# Editing a nanobody against a LysR family transcriptional regulator

Target, a LysR family transcriptional regulator from Bacillaceae: MNFDQMEHIVTVANEKSITKAADKLYISTSGLSQSITQLEMELGIKIFNRSKKNITPTFEGEIVISTASTILKNINEMNNKLSYYKNDNELHLKIYIAPTFFYPLQEFMVKFHLEKKKSNF

Starting nanobody, numbered sequentially along the chain: EVQLVESGGGLVQPGGSLRLSCAASDYSLRTYNRGWYRQAPGKGREFVAAIYKGGITFYADSVKGRFTISRDNSKNTVYLQMNSLRAEDTAVYYCAAYKGFFYNLAYWGQGTQVTVSS

All structures and binding changes here are computational predictions, not observations.

## Y52N, F101I, F102Y and Y103Q

Do these edits weaken predicted binding? Yes, greatly.

In the starting binder's CDR3, Phe101 packs against target Phe3, Asp4, Glu7 and Leu72, Phe102 against target Phe3 and Met78, and Tyr103 against target Asn79 and Ser83. CDR2 Tyr52 only grazes the target. The variant has no reliable pose. Losing aromatic packing is a plausible cause, though no edit is isolated. The starting design remains the parent, meaning the best design so far, on which the next variant is built.

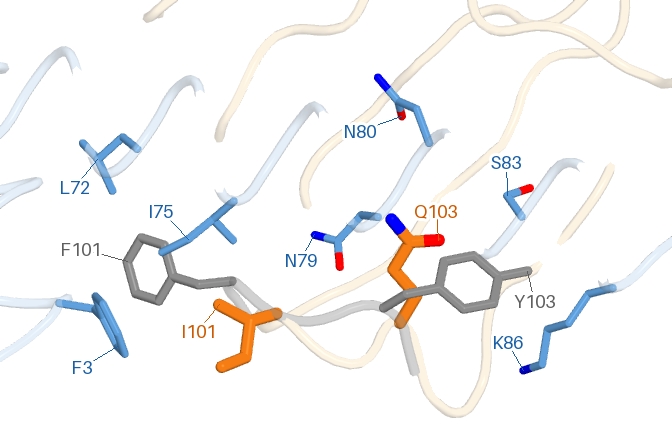
F101I and Y103Q overlaid on the parent's pose near target Phe3, Leu72 and Asn79, with old side chains gray, new ones orange and target residues blue. Here and below, any dashes link polar atoms that lie close in one sampled model; some don't hold up in repeat predictions, and the text doesn't count them.

## Y52L and Y103G

Before this pair goes on the order sheet, is it expected to hurt binding? No, it helps.

Binder Tyr52 brushes target Glu7, Leu72 and Asn76, whereas leucine brushes only Glu7. Glycine at binder position 103 gives up tyrosine's packing and its backbone hydrogen bond to target Asn79. These lost contacts do not explain the gain, but the pose shifts, so smaller residues may let the loops settle better. Both edits carry forward.

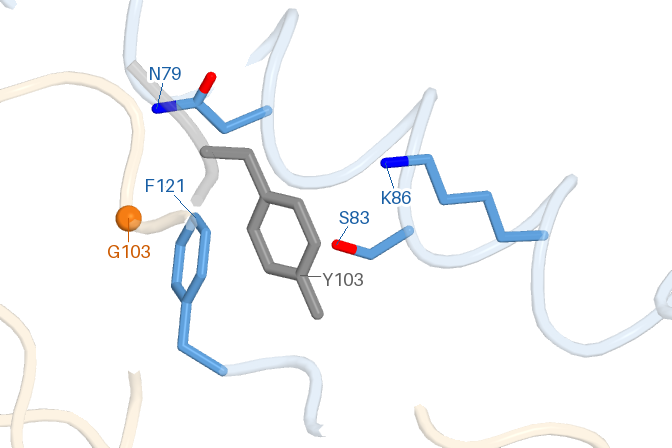
Y103G beside target Asn79, Ser83 and Lys86.

## K53R, I56M, A96V and F101E

True or false: relative to the parent, these edits favor predicted binding. False; they strongly disfavor it.

In the parent's CDR2, Lys53 forms a salt bridge with target Glu7, and Ile56 rests against target Glu7 and Val10. CDR3 Ala96 makes no lasting contact. The variant cannot be placed with confidence. Glutamate in place of binder Phe101 would bring negative charge toward target Asp4 and Glu7, a likely source of repulsion, although the other edits may contribute.

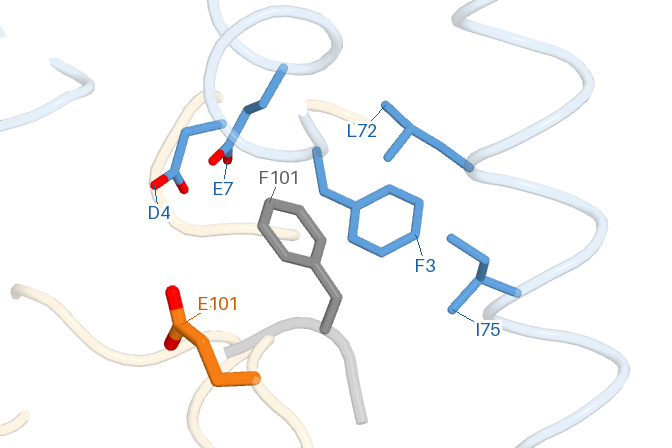
F101E overlaid on the parent's pose near target Phe3, Asp4 and Glu7.

## G54W and A106H

Does this pair weaken modelled binding? Yes, severely.

CDR2 Gly54 lightly touches target Glu7, Thr11, Lys24 and Leu25, while CDR3 Ala106 has no steady partner. No dependable pose emerges. Glycine has no side chain to accommodate, so tryptophan may be too bulky this close to the target, but the histidine's share is unknown.

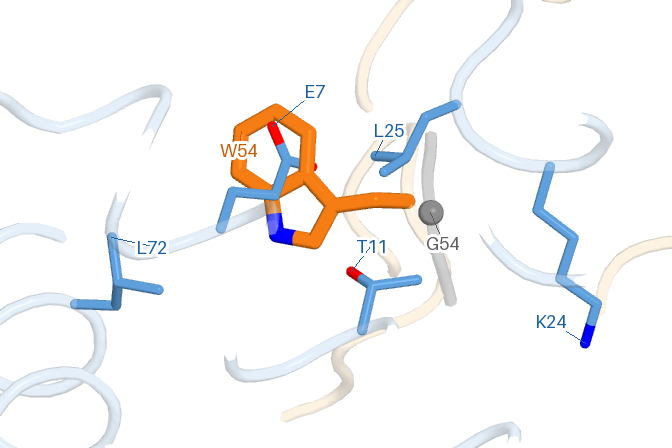
G54W overlaid on the parent's pose near target Glu7, Thr11, Lys24 and Leu25.

## N104E and L105P

Before ordering these edits, should we expect them to hurt binding? No, they are predicted to improve it.

Neither CDR3 residue holds a steady target contact in the parent. The binder's new Glu104 packs against target Lys86 and forms a salt bridge with it, despite the like charge of nearby target Glu90. Binder Pro105 gains no contact but may stiffen the loop. The charge pair is the likelier explanation, though the edits are not separated. Both join the parent.

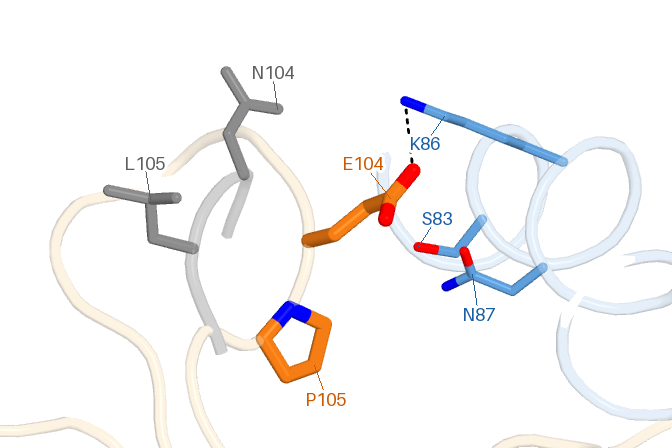
N104E and L105P near target Ser83, Lys86 and Asn87, with the old binder overlaid on the new pose.

## R30I and T31W

True or false: this pair improves on the parent's computed binding. False; it weakens it.

CDR1 Arg30 and Thr31 both lie against Tyr26, in a target loop. Tryptophan keeps that contact at binder position 31, but isoleucine loses it at position 30. The larger ring apparently does not make up for a neighbor that no longer engages the tyrosine, and the parent stands.

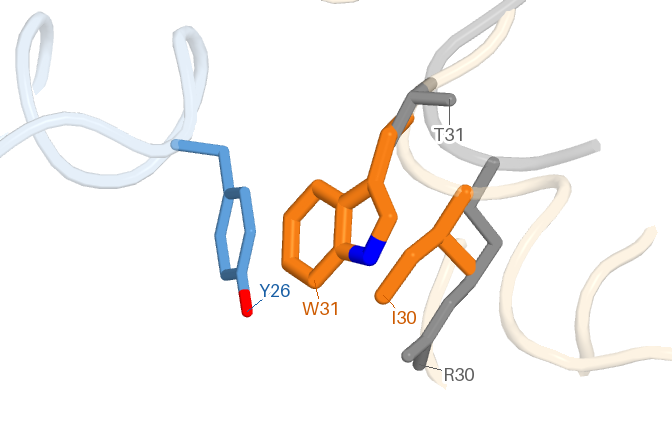
R30I and T31W beside target Tyr26.

## F58D and F102N

Do these edits reduce predicted affinity? Yes, sharply.

CDR2 Phe58 covers target Leu72, Lys73 and Asn76, and CDR3 Phe102 now sits against target Phe3, Ile75 and Met78. The variant yields no trustworthy pose. Both edits trade a ring for a short polar side chain, which probably suits these largely nonpolar surfaces poorly, since burying polar groups without partners is costly.

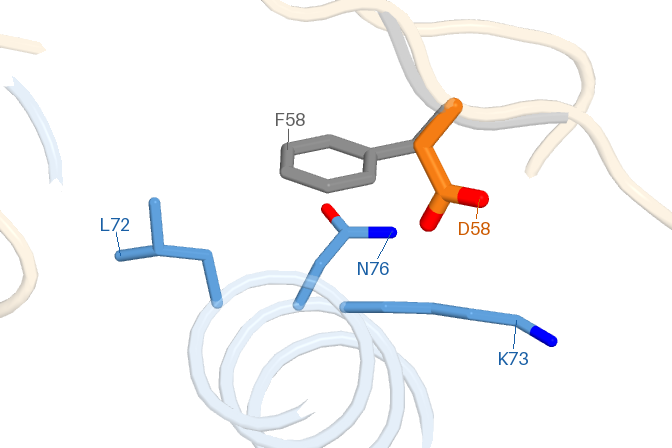
F58D overlaid on the parent's pose near target Leu72, Lys73 and Asn76.

## A50Y, K53M, G54S and G103L

If we order this set, is binding expected to suffer? Yes, badly.

Binder Lys53 pairs with target Glu7 and leans on target Leu25; methionine is similarly long but cannot form the salt bridge. Binder Ala50, in CDR2, skims target Asn76, and binder Gly54 and Gly103 also touch the target lightly. With no reliable pose to inspect, lost charge and crowding at these small residues are both possible causes.

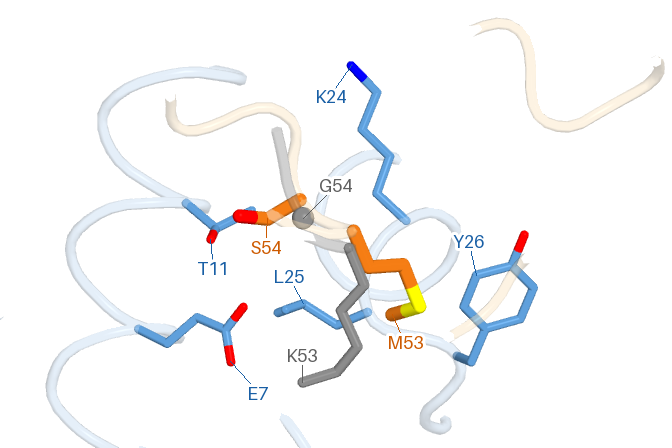
G54S and K53M overlaid on the parent's pose near target Glu7, Thr11 and Leu25.

## F102Y and G103H

True or false: these CDR3 edits strengthen modelled binding. False; they weaken it greatly.

The pose shifts, and the packing of binder Phe102 against target Phe3, Ile75 and Met78 gives way to a glancing contact between tyrosine and target Asn79. Binder His103, like the glycine before it, hardly meets that asparagine. Losing the hydrophobic patch probably matters, but this variant alone cannot show which edit displaces the ring.

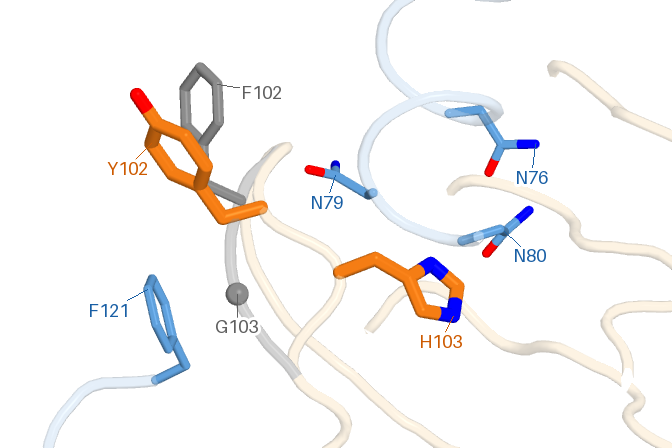
F102Y and G103H near target Asn76, Asn79 and Asn80, with the old binder overlaid on the new pose.

## L52W, K53R, K99S and G103L

Does this combination weaken computed binding? Yes, by a wide margin.

In the parent, Leu52 grazes target Glu7, Lys53 forms the salt bridge to it, and CDR3 Lys99 has no stable contact. The variant's placement is uncertain. Arginine keeps the positive charge, so added bulk at binder positions 52, 53 or 103 is a reasonable suspect. Position 103 is again enlarged, though always alongside other edits.

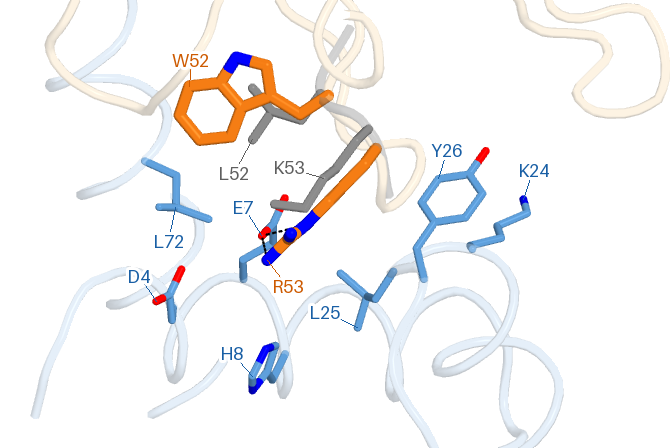
K53R and L52W near target Asp4, Glu7, Leu25 and Leu72.

## L29I, R30S, T31N and F102Y

Before these go on the order sheet, do they hurt predicted binding? No, they help.

In CDR1, Ser30 replaces arginine's packing with a backbone hydrogen bond to target Tyr26, Asn31 keeps threonine's contact with that ring, and position 29 still has no steady partner. Binder Tyr102 packs against target Ile75 and Asn79, leaving target Phe3 and Met78. The backbone hydrogen bond to target Asn79 passes from binder Phe101 to Gly103, and framework Asn73 loses its hydrogen bond to target Tyr26.

Tyrosine can therefore fit at 102, which suggests that histidine at 103, or that pairing, causes the earlier setback. No single edit can claim this gain, and all four carry forward.

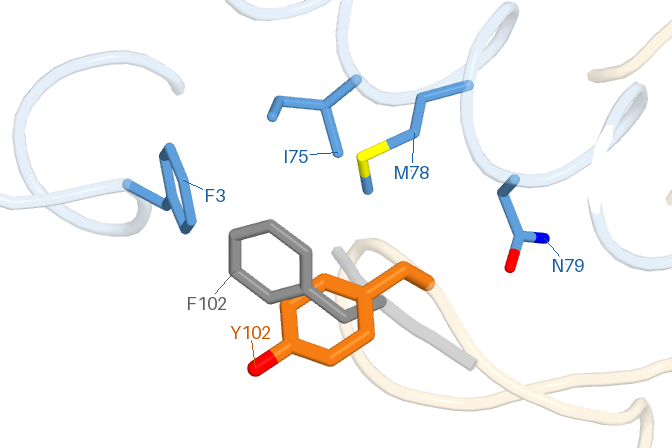
F102Y among target Phe3, Ile75, Met78 and Asn79.

## L52R and F58Y

True or false: relative to the new parent, these CDR2 edits favor predicted binding. False; they heavily disfavor it.

Binder Leu52 just reaches target Glu7, so arginine might seem able to add a salt bridge, yet no convincing pose results. It may instead crowd the neighboring binder Lys53, or the hydroxyl added to binder Phe58 may disturb packing against target Leu72, Lys73 and Asn76. The contacts cannot decide between these readings.

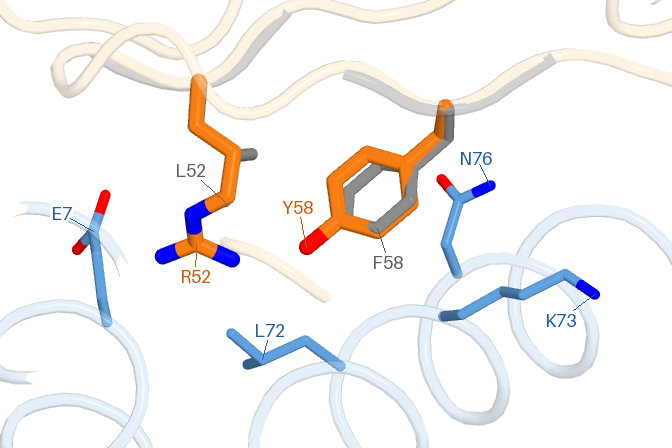
F58Y and L52R overlaid on the parent's pose near target Glu7, Leu72, Lys73 and Asn76.

## N31R, A50T, G54L and E104Q

Do these edits lower modelled affinity? Yes, steeply.

Glutamine removes the charge that pairs binder Glu104 with target Lys86. The other edits enlarge binder Asn31 beside target Tyr26, binder Ala50 beside target Asn76, and binder Gly54 at its close approach to the target. The pose is unreliable, so a lost salt bridge combined with crowding is only an inference.

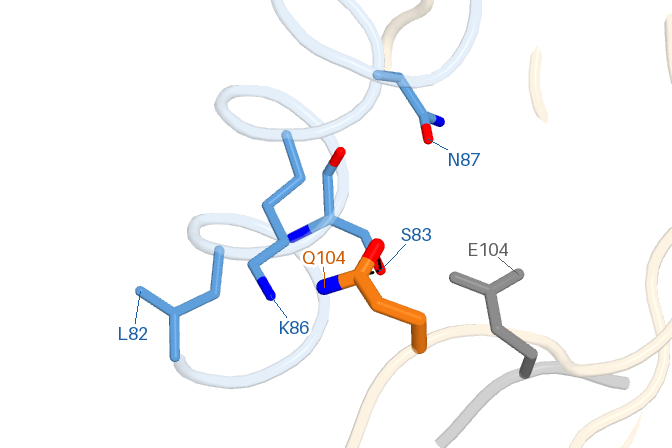
E104Q near target Ser83, Lys86 and Asn87.

## L52F, Y98M, F101T and Y102W

Before ordering this variant, should we expect weaker binding? Yes, much weaker.

Binder Leu52 and CDR3 Tyr98 make only faint contacts, with target Glu7 and Asn76 respectively. The rings at binder positions 101 and 102 are more engaged. Threonine is probably too short to span target Phe3 and Leu72, and tryptophan may fit poorly against target Ile75 and Asn79. There is no firm pose to confirm either idea.

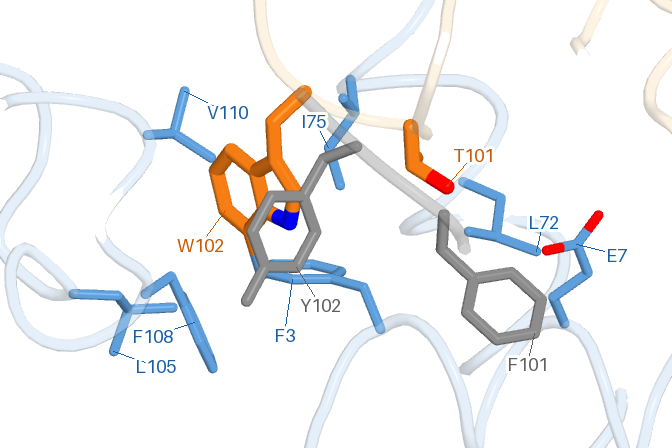
F101T and Y102W near target Phe3, Glu7, Leu72 and Ile75.

## S30F and F101Y

True or false: this pair strengthens computed binding. False; it looks essentially unaffected.

Binder Phe30 keeps the backbone hydrogen bond to target Tyr26 and adds packing. Binder Tyr101 retains phenylalanine's contacts and adds hydrogen bonds to target Asp4 and Glu7. Binder Leu52 and Gly54 also engage target Glu7 more closely, and framework Asn73 regains its bond to target Tyr26. The extra contacts bring no clear benefit, perhaps because new hydrogen bonds merely replace those with water. The parent is kept.

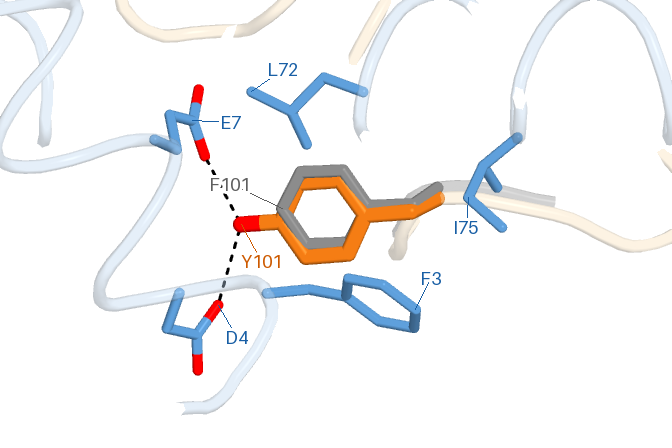
F101Y among target Phe3, Asp4, Glu7 and Leu72.

## S30G, L52T, I56L and F58A

Would ordering these edits cost us predicted affinity? Yes, a great deal.

Alanine removes the binder's Phe58 ring from target Leu72, Lys73 and Asn76, plausibly the largest loss. Leucine changes the branching of binder Ile56 against target Glu7 and Val10, threonine makes binder position 52 more polar, and glycine may loosen CDR1 near target Tyr26. Without a dependable pose or single edits, their shares remain unknown.

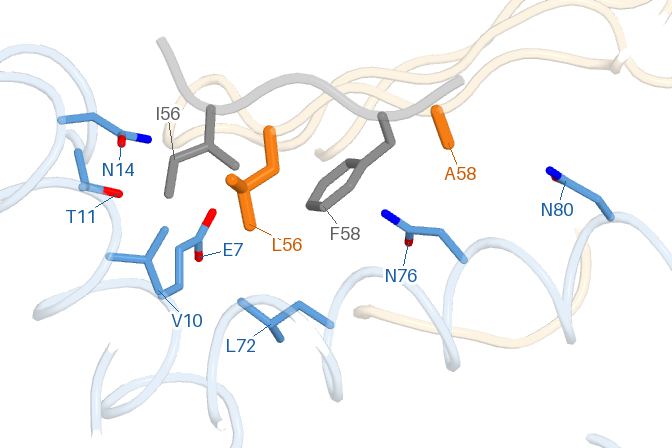
I56L and F58A near target Glu7, Val10, Leu72 and Asn76.

## L52W and E104G

Does this pair weaken predicted binding? Yes, greatly.

Binder Trp52 trades leucine's light touch on target Glu7 for packing against target Leu72, while binder Phe101 loses that same partner. Binder Tyr102 also comes away from target Ile75 and Asn79, and glycine at 104 forfeits the salt bridge to target Lys86. New hydrogen bonds, from framework Tyr37 to target Asn80 and from the binder's Phe101 backbone to target Asn79, apparently cannot compensate. Tryptophan may compete with CDR3 for space, but either edit could be responsible, and neither is kept.

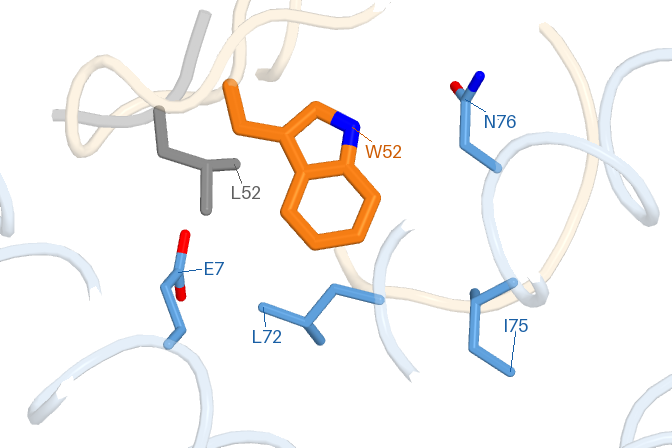
L52W near target Glu7, Leu72, Ile75 and Asn76.

## The resulting design and what this target favors

The best design carries L29I, R30S, T31N, Y52L, F102Y, Y103G, N104E and L105P. It has a confidently modelled interface and is predicted to bind far better than the starting nanobody.

Its sequence: EVQLVESGGGLVQPGGSLRLSCAASDYSISNYNRGWYRQAPGKGREFVAAILKGGITFYADSVKGRFTISRDNSKNTVYLQMNSLRAEDTAVYYCAAYKGFYGEPAYWGQGTQVTVSS

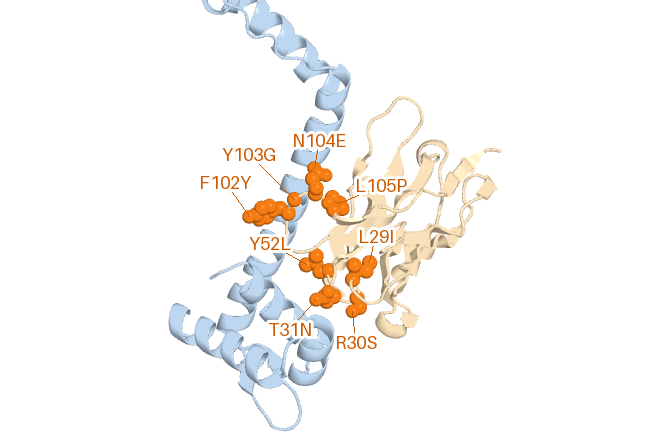
The whole final complex, with the target pale blue, the binder pale orange and side chains that differ from the start as orange spheres.

The predictions favor aromatic binder residues against the target's helices: phenylalanine at 58 over target Leu72, Lys73 and Asn76, and phenylalanine or tyrosine at 101 and 102, around target Phe3, Leu72 and Ile75. Binder Ile56 against target Val10 and framework Phe47 against target Asn80 extend that packing.

They also favor complementary charges, with binder Lys53 facing target Glu7 and binder Glu104 facing target Lys86. CDR1 fares best when positions 30 and 31 both engage target Tyr26, as serine and asparagine do. Modest size appears to suit the binder's close approaches, with alanine at 50, leucine at 52 and glycine at 54 and 103.

The predictions disfavor variants that strip the rings at 58, 101 or 102, break either salt bridge, or add bulk at those close approaches. Because every variant combines edits, each preference for a single position remains an inference.